Student: The target is a Sphingomonas protein with an antitoxin Xre/MbcA/ParS-like toxin-binding domain: MSAEAPRPVVPLTGILARWDAVAVRWGLSGDECSALLGLGNEGPVHLVATYDPSSAERRMRLLVEFDPVLIAVLGNEVRIRAWLRRGNRNLGDRSPLEVMSQSPDWIRWLIDALGIAA

The starting design is a 72-residue minibinder: MSEEELELMRRMLISLFESLGEFILKAIESGDGDDEDGERVFRVESAMTYRLERILEELEEERRRRREEEEE

Predicted complex (target, then binder):
Amino acid sequence: MSAEAPRPVVPLTGILARWDAVAVRWGLSGDECSALLGLGNEGPVHLVATYDPSSAERRMRLLVEFDPVLIAVLGNEVRIRAWLRRGNRNLGDRSPLEVMSQSPDWIRWLIDALGIAA
Amino acid sequence: MSEEELELMRRMLISLFESLGEFILKAIESGDGDDEDGERVFRVESAMTYRLERILEELEEERRRRREEEEE
Repeated sequence: MSAEAPRPVVPLTGILARWDAVAVRWGLSGDECSALLGLGNEGPVHLVATYDPSSAERRMRLLVEFDPVLIAVLGNEVRIRAWLRRGNRNLGDRSPLEVMSQSPDWIRWLIDALGIAA
Repeated sequence: MSEEELELMRRMLISLFESLGEFILKAIESGDGDDEDGERVFRVESAMTYRLERILEELEEERRRRREEEEE
């Protein structure tokens, strides 16, 4: 096995445009966008000082991947917007948006779990 | 994956998938459904069952592993 470092050249501007469309479809506020990307609105100064663009890009790519899964499962924007914000009592009243904001691993988990239903 | 993480995943699966089905079923009941909603509900329920079975299998394996470590 030869060592290879192929990274697909995925234009960031293309992902940003798709993310903007997702943010509009999901009706995300600026605060919700920041939370989903791991940026925080009022984070401590040390969080701001250590911003990692590749982490936010990874989250954008995951969220862009999740959007068509949600469309397939729920059928329309009205349902998507409502479901994403519904508090779940078994999860301490956290919504799917809040769960996804905690970790990109939860975004990946949701994609994989719900993708079977797509 | 720890037993605690698997239990959290189990609660996540049940809570979130049941809410997905509930949204679709309420739309059907209120006349806002579409022709594909029956299939969507079926797919959500089938996916939940499949994923739940996988989580329960992993929980059993992790509990067995923990018992073996305690006996040593």

How does it sit?

Tutor: All structures and binding outcomes here are computed predictions, not measurements. The binder lays two helices against the target. On the first, Met12, Leu16, Phe17, Leu20 and Phe23 cover a hydrophobic surface including target Trp83, Leu91, Trp109 and Leu114, while Glu22 pairs with target Arg86. On the second, Asp37 pairs with target Arg79, Arg40 and Arg43 hydrogen-bond to target backbone, and Ala47, Tyr50 and Arg51 rest on target Ile116. In what follows, residues numbered 72 or higher are the target's, and the rest are the binder's.

Student: Will Val44Phe let the binder engage the target more strongly?

Tutor: No, less strongly, the prediction says. Val44 only grazes target Val73 and Ala117. Phenylalanine packs against both, but Leu16 trades Leu91 for Leu110 and Phe17 loses Ala113. The ring may be nudging the first helix out of place.

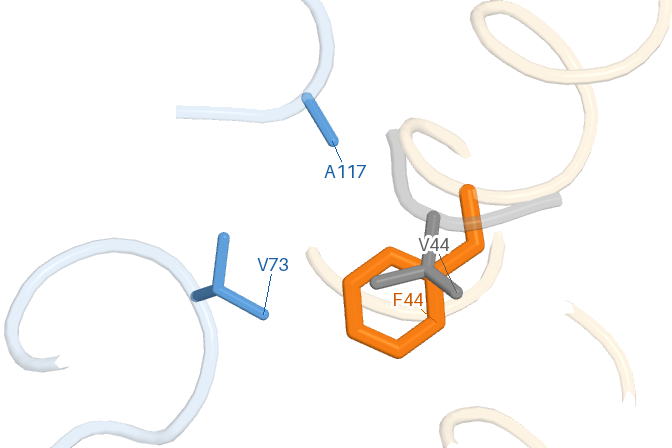
Val44Phe beside target Val73 and Ala117, with the old side chain gray, the new one orange and target residues blue. Only one of the repeated predictions is pictured each time, with dashes for its possible hydrogen bonds; the text counts only contacts that most of the models share.

Student: If Ser15Glu went into the binder, would the complex be more or less stable?

Tutor: Less stable, as modelled. Serine hydrogen-bonds to Asn88 and touches Leu91 in a target loop, whereas this glutamate merely rests against Asn90. Leu8, Leu16 and Phe17 also lose some packing, so the starting design stays.

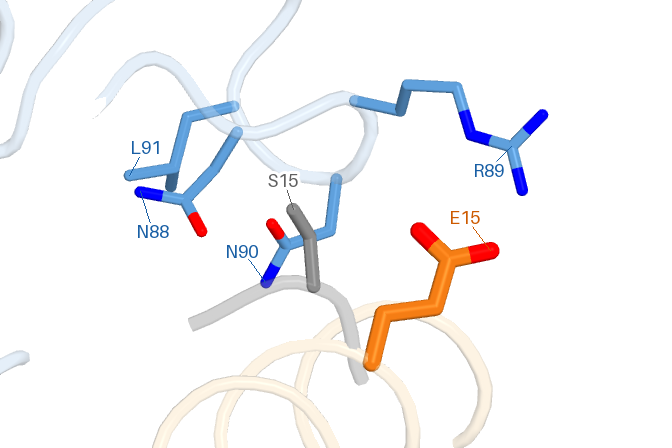
Ser15Glu near target Asn88, Asn90 and Leu91.

Student: Does Arg10Lys/Ser15Glu/Leu16Ile weaken or strengthen the association?

Tutor: It is predicted to strengthen it, making this the best design so far. Glu15 now hydrogen-bonds to target Asn90 and packs against Asn88 and Leu91. Position 16 keeps Trp83 but exchanges Leu91 and Pro96 for Leu110, and neither residue at 10 has a steady contact. Since Glu15 hurts alone, Ile16 may help it settle against the loop, though that is not isolated.

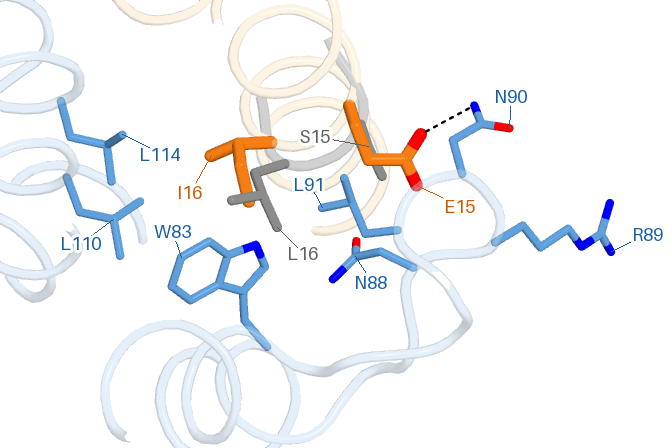
Leu16Ile and Ser15Glu near target Trp83, Asn88, Asn90, Leu91 and Leu110.

Student: Building on that, will Glu15Arg/Asp34Met/Arg43His give stronger engagement?

Tutor: No, far weaker in the prediction, with no reliable placement of the binder. The candidate reverses the charge at the Asn90 contact and removes the arginine that bonds to target Ala117's backbone. Asp34 only brushes Arg79, so I suspect the other swaps more.

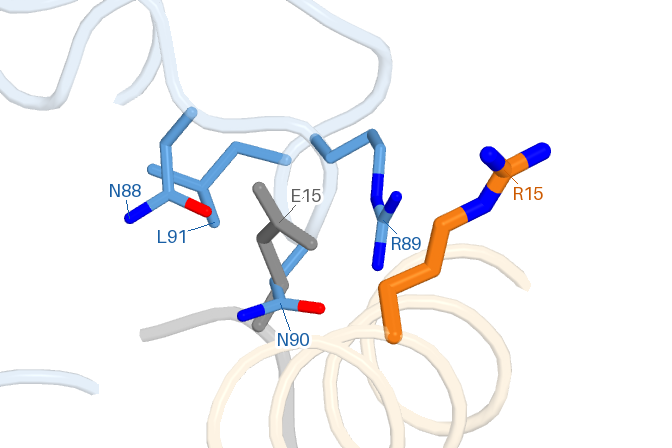
Glu15Arg beside target Asn88, Arg89, Asn90 and Leu91.

Student: Would Phe17Ile/Leu20Val/Ile24Leu make the complex more or less stable?

Tutor: Less stable, by the calculation. Ile17 still meets target Ala113 and Leu114, Val20 keeps leucine's partners, and Leu24 firms up a faint contact with Leu74. Glu15 gains hydrogen bonds to the loop backbone but loses Leu91, and Met12 loses Trp109. Perhaps isoleucine covers the surface less well than phenylalanine's broad ring.

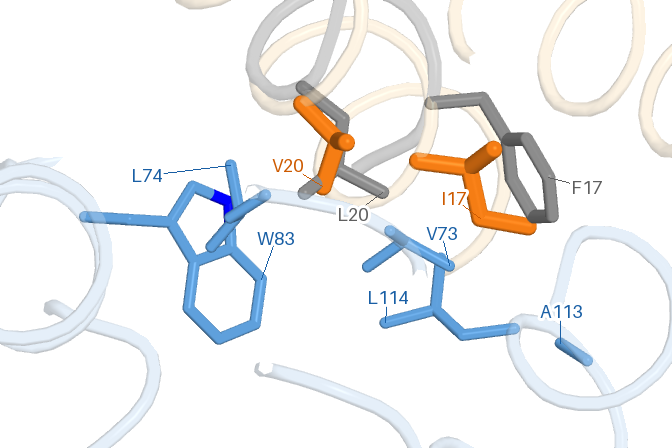
Leu20Val and Phe17Ile against target Val73, Leu74, Trp83, Ala113 and Leu114.

Student: Does Leu20Val alone weaken or strengthen the association?

Tutor: It strengthens the predicted association and is carried forward. Valine touches the same target pocket of Val73, Leu74, Trp83 and Leu114. Ile16 gains Leu114, while Glu15 shifts its packing from Leu91 to Asn90. A side chain branched close to the backbone may seat the helix better. The previous setback therefore probably involves position 17 or 24.

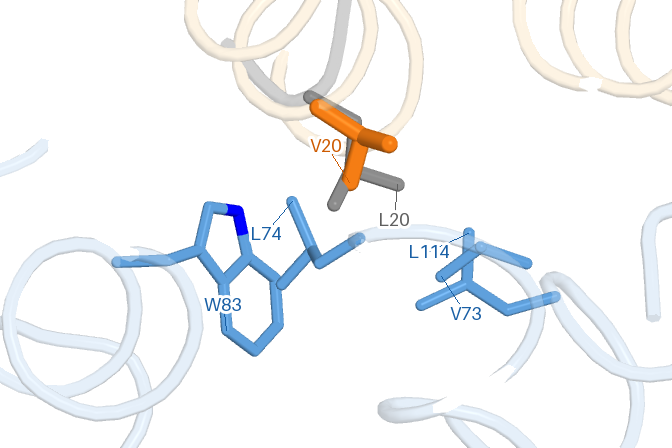
Leu20Val among target Val73, Leu74, Trp83 and Leu114.

Student: Will Arg40Gln let the binder grip more strongly?

Tutor: No, the expected grip is far weaker, and the binder's position becomes uncertain. Arg40 sits near target Arg79, a like charge, but also hydrogen-bonds to the backbone of Ala72 and packs against Gly75. Glutamine is shorter and neutral, and losing that hold apparently outweighs any relief from repulsion.

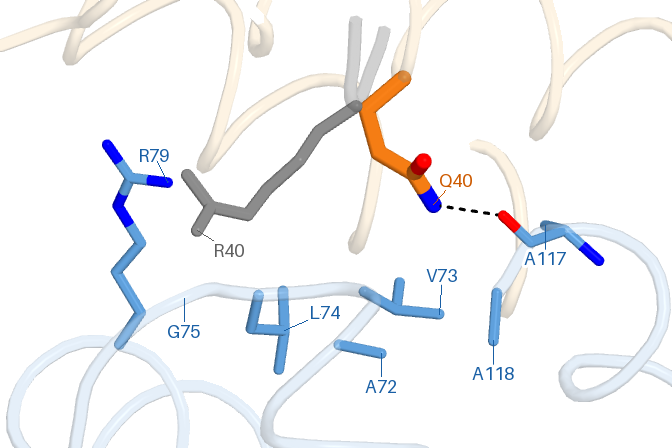
Arg40Gln near target Ala72, Gly75 and Arg79.

Student: With Leu13Phe/Phe17Leu/Asp34Asn, would stability rise or fall?

Tutor: Computed stability falls sharply. Phe13 keeps target Trp109 and adds Ala113, while Leu17 gives up Ala113 and retains only Leu114. Asn34 has no steady contact, and Glu15 loses Asn88. Moving the ring one helical turn seems a poor trade, although the swaps cannot be judged separately.

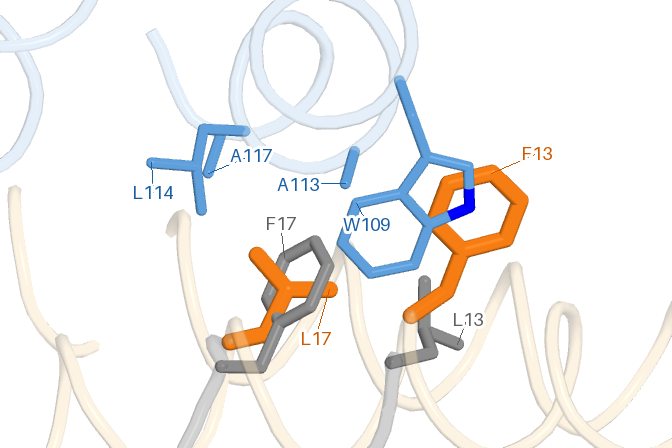
Phe17Leu and Leu13Phe facing target Trp109, Ala113 and Leu114.

Student: Does Glu15Met/Val20Ile/Asp34Ala weaken or strengthen the association?

Tutor: It weakens it greatly in the prediction, leaving no trustworthy arrangement. Methionine cannot reproduce glutamate's hydrogen bond to target Asn90, which is one plausible cause. Ile20 also adds bulk in the pocket, and Ala34 removes a negative charge near Arg79.

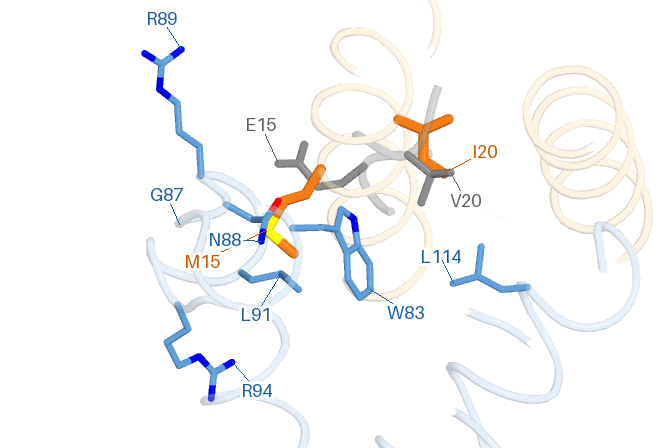
Glu15Met and Val20Ile laid onto the earlier design's pose, near target Trp83, Asn88, Leu91 and Leu114.

Student: Will Lys26Glu/Ala27Leu/Asp37Glu produce tighter engagement?

Tutor: No, predicted engagement is much looser, without a dependable binding position. Lys26 has no steady contact, but Ala27 lies just beside target Arg79, and Asp37 forms a salt bridge with it. Leucine may crowd that arginine, or the longer glutamate may misplace the charge.

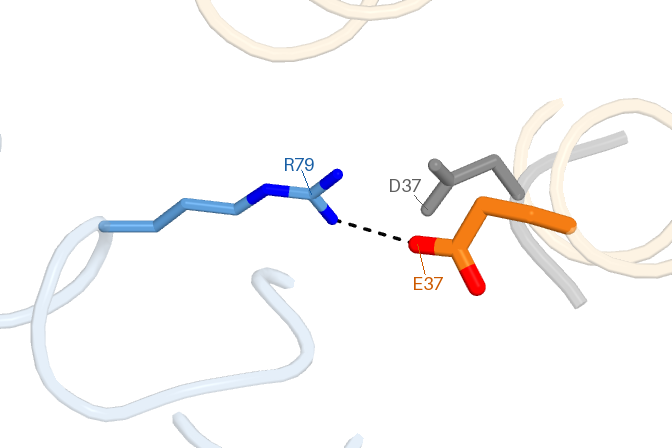
Asp37Glu beside target Arg79.

Student: If Ser19Asp/Asp37Ser/Arg51Ala went in, would the complex be more or less stable?

Tutor: Far less stable, as modelled, and too uncertain to show new contacts. The candidate alters the serine that hydrogen-bonds to target Trp83, removes the acid paired with Arg79, and cuts away the arginine that touches Ile116 and bonds to Asp112's backbone. Any of these could matter.

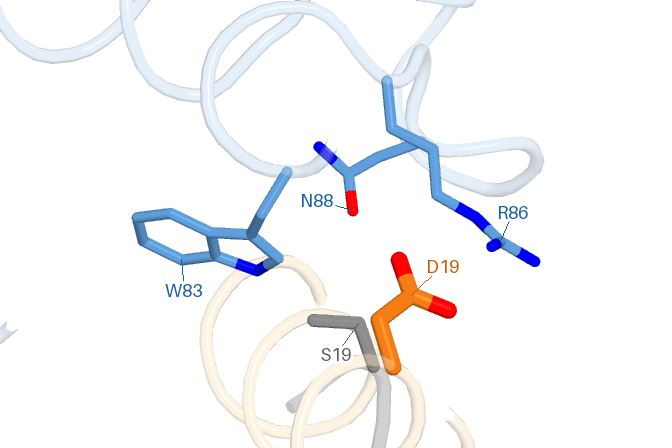
Ser19Asp near target Trp83, Arg86 and Asn88.

Student: Does Arg51Tyr weaken or strengthen the association?

Tutor: Neither, in the prediction, so Arg51 stays. Tyrosine gives up the hydrogen bond to target Asp112's backbone, keeps Ile116 and adds Ala113. The extra packing seems to offset the lost bond.

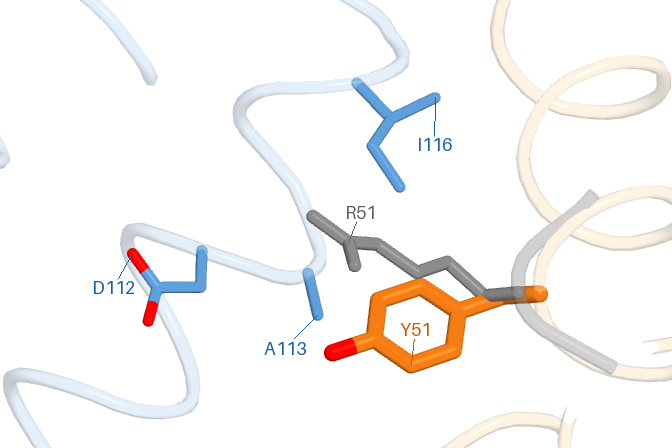
Arg51Tyr near target Asp112, Ala113 and Ile116.

Student: Will Val20Ile by itself give stronger engagement?

Tutor: No, the computed strength is about the same, and valine stays. Isoleucine meets the same pocket residues, Leu8 gains target Trp106, and Glu15 trades packing on Asn90 for Leu91. Both residues branch at the first side-chain carbon, which may be what suits the pocket. Ile20 alone thus does not explain the result of Glu15Met/Val20Ile/Asp34Ala.

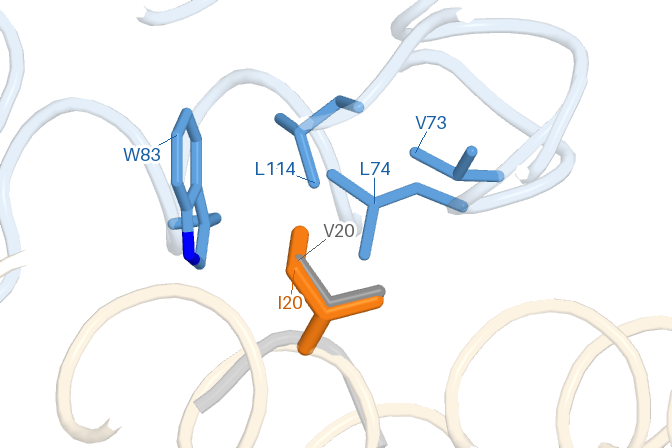
Val20Ile among target Val73, Leu74, Trp83 and Leu114.

Student: Would Leu13Ala/Ile24Leu/Arg51Tyr leave the complex more or less stable?

Tutor: More stable, by prediction, and it becomes the best design so far. Ala13 still touches target Trp109, and Leu24 packs against Leu74, where isoleucine only skimmed Val73 and Arg79. Tyr51 loses arginine's bond to Asp112 but hydrogen-bonds to Trp109 and packs against it, Ala113 and Ile116. Leu8 also gains Trp106. Tyr51 alone does not reach Trp109, so shrinking residue 13 may make room for it, though Leu24 could contribute too.

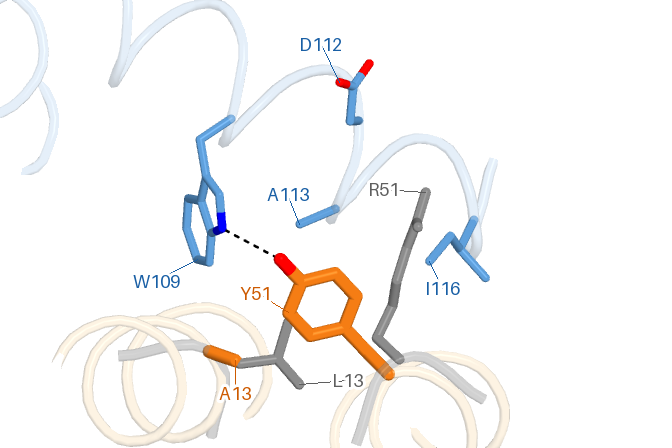
Arg51Tyr and Leu13Ala around target Trp109, Ala113 and Ile116.

Student: Does Arg11Lys/Glu22Asp/Glu53Arg weaken or strengthen that association?

Tutor: It is expected to do neither and is not kept. Asp22 preserves the salt bridge with target Arg86, suggesting that either acid serves. Lys11 drops only a glancing contact with Asn90, and position 53 has no steady partner either way.

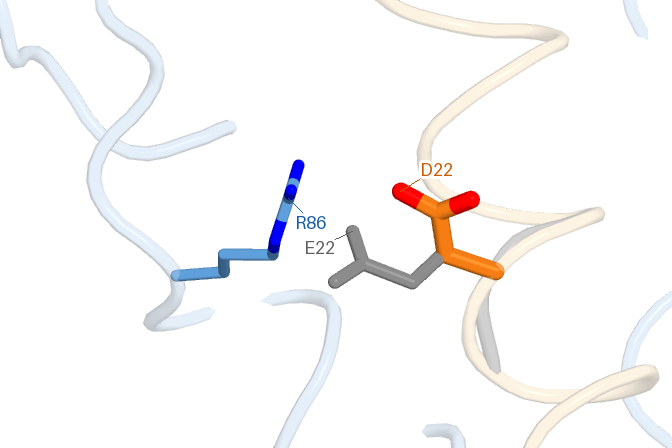
Glu22Asp beside target Arg86.

Student: Will Glu15Ile/Phe17Tyr/Glu22Thr let the binder hold on more strongly?

Tutor: No, far less strongly, as modelled. In the best design so far, Glu15 and Glu22 both form salt bridges with target Arg86. Ile15 only packs against Asn90, Thr22 hardly reaches Arg86, and Lys26 now brings a like charge near it. Tyr17 adds hydrogen bonds to the backbone of Ala113, Leu114 and Ala117, but Val20 loses Leu114. Leaving Arg86 without those acids is a likely cost.

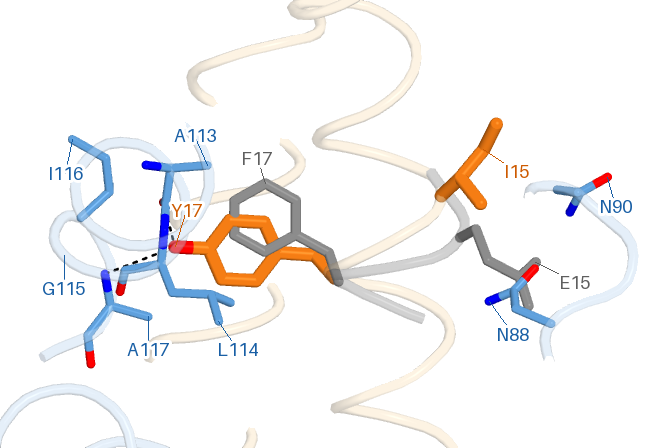
Phe17Tyr and Glu15Ile near target Asn88, Asn90, Ala113, Leu114 and Ala117.

Student: With Met12Val/Phe17Tyr/Ser19Asp, would the complex be more or less stable?

Tutor: Much less stable, the prediction says. Met12 spans target Leu91, Trp106 and Trp109, while the shorter valine reaches only Trp106. Tyr17 keeps the ring's packing and bonds to Ala113's backbone. Asp19 retains the Trp83 hydrogen bond and gains a salt bridge with Arg86, but Glu15 loses its own, and Leu8 loses Trp106. The new polar contacts apparently cannot repay the losses.

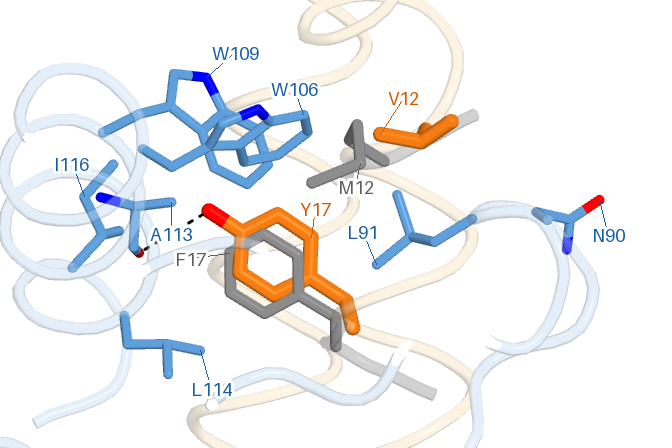
Phe17Tyr and Met12Val near target Leu91, Trp106, Trp109, Ala113 and Leu114.

Student: Does Arg54Met weaken or strengthen the association?

Tutor: Neither, by the calculation, so Arg54 stays. Neither side chain makes steady contact with the target, which fits the lack of effect.

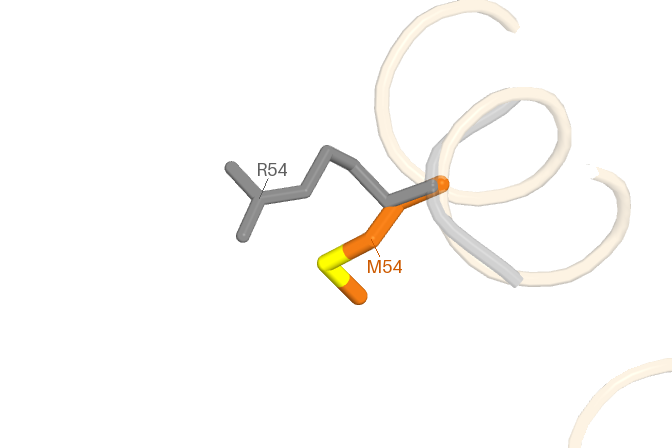
Arg54Met, with no target residue close enough to be drawn.

Student: Which design is best overall?

Tutor: The one carrying Arg10Lys/Leu13Ala/Ser15Glu/Leu16Ile/Leu20Val/Ile24Leu/Arg51Tyr. Its interface is confidently modelled, and it is predicted to bind far better than the start.

Its sequence is: MSEEELELMKRMAIEIFESVGEFLLKAIESGDGDDEDGERVFRVESAMTYYLERILEELEEERRRRREEEEE

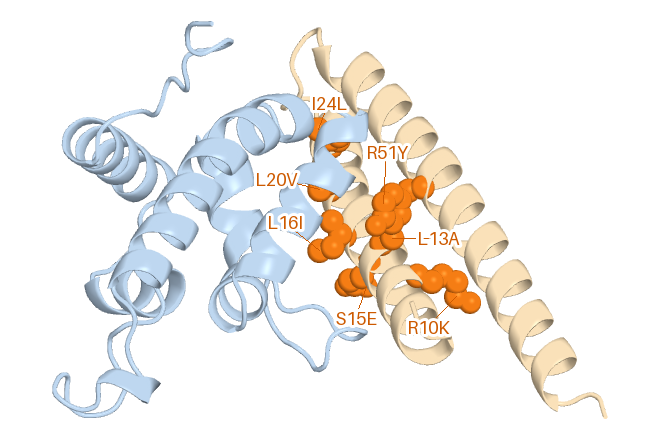
The final complex, with the target pale blue, the binder pale orange and side chains that differ from the start as orange spheres.

Student: What does this target want from a binder?

Tutor: The predictions favor a closely fitted hydrophobic first helix: long Met12 across target Leu91, Trp106 and Trp109, Ile16 and Phe23 on Trp83, Phe17 on Ala113 and Leu114, and valine or isoleucine at 20. Small Ala13 with aromatic Tyr51 beside Trp109 is favored in combination with Leu24 on Leu74.

Around that core, they favor acids facing the target's arginines: glutamate or aspartate at 22 for Arg86, Asp37 for Arg79, and Glu15 for Arg86 and Asn90, provided its neighbors suit it. Ser19 bonds to Trp83, and Arg40 and Arg43 hold target backbone, with Arg40 the one shown to matter on its own.

They argue against a bulky ring at 44, leucine at 20 and glutamine at 40. Candidates that replace Phe17, Glu15 or Asp37, or shorten Met12, also fare worse, though always alongside other swaps. A new contact is favored only when the rest of the interface stays well seated.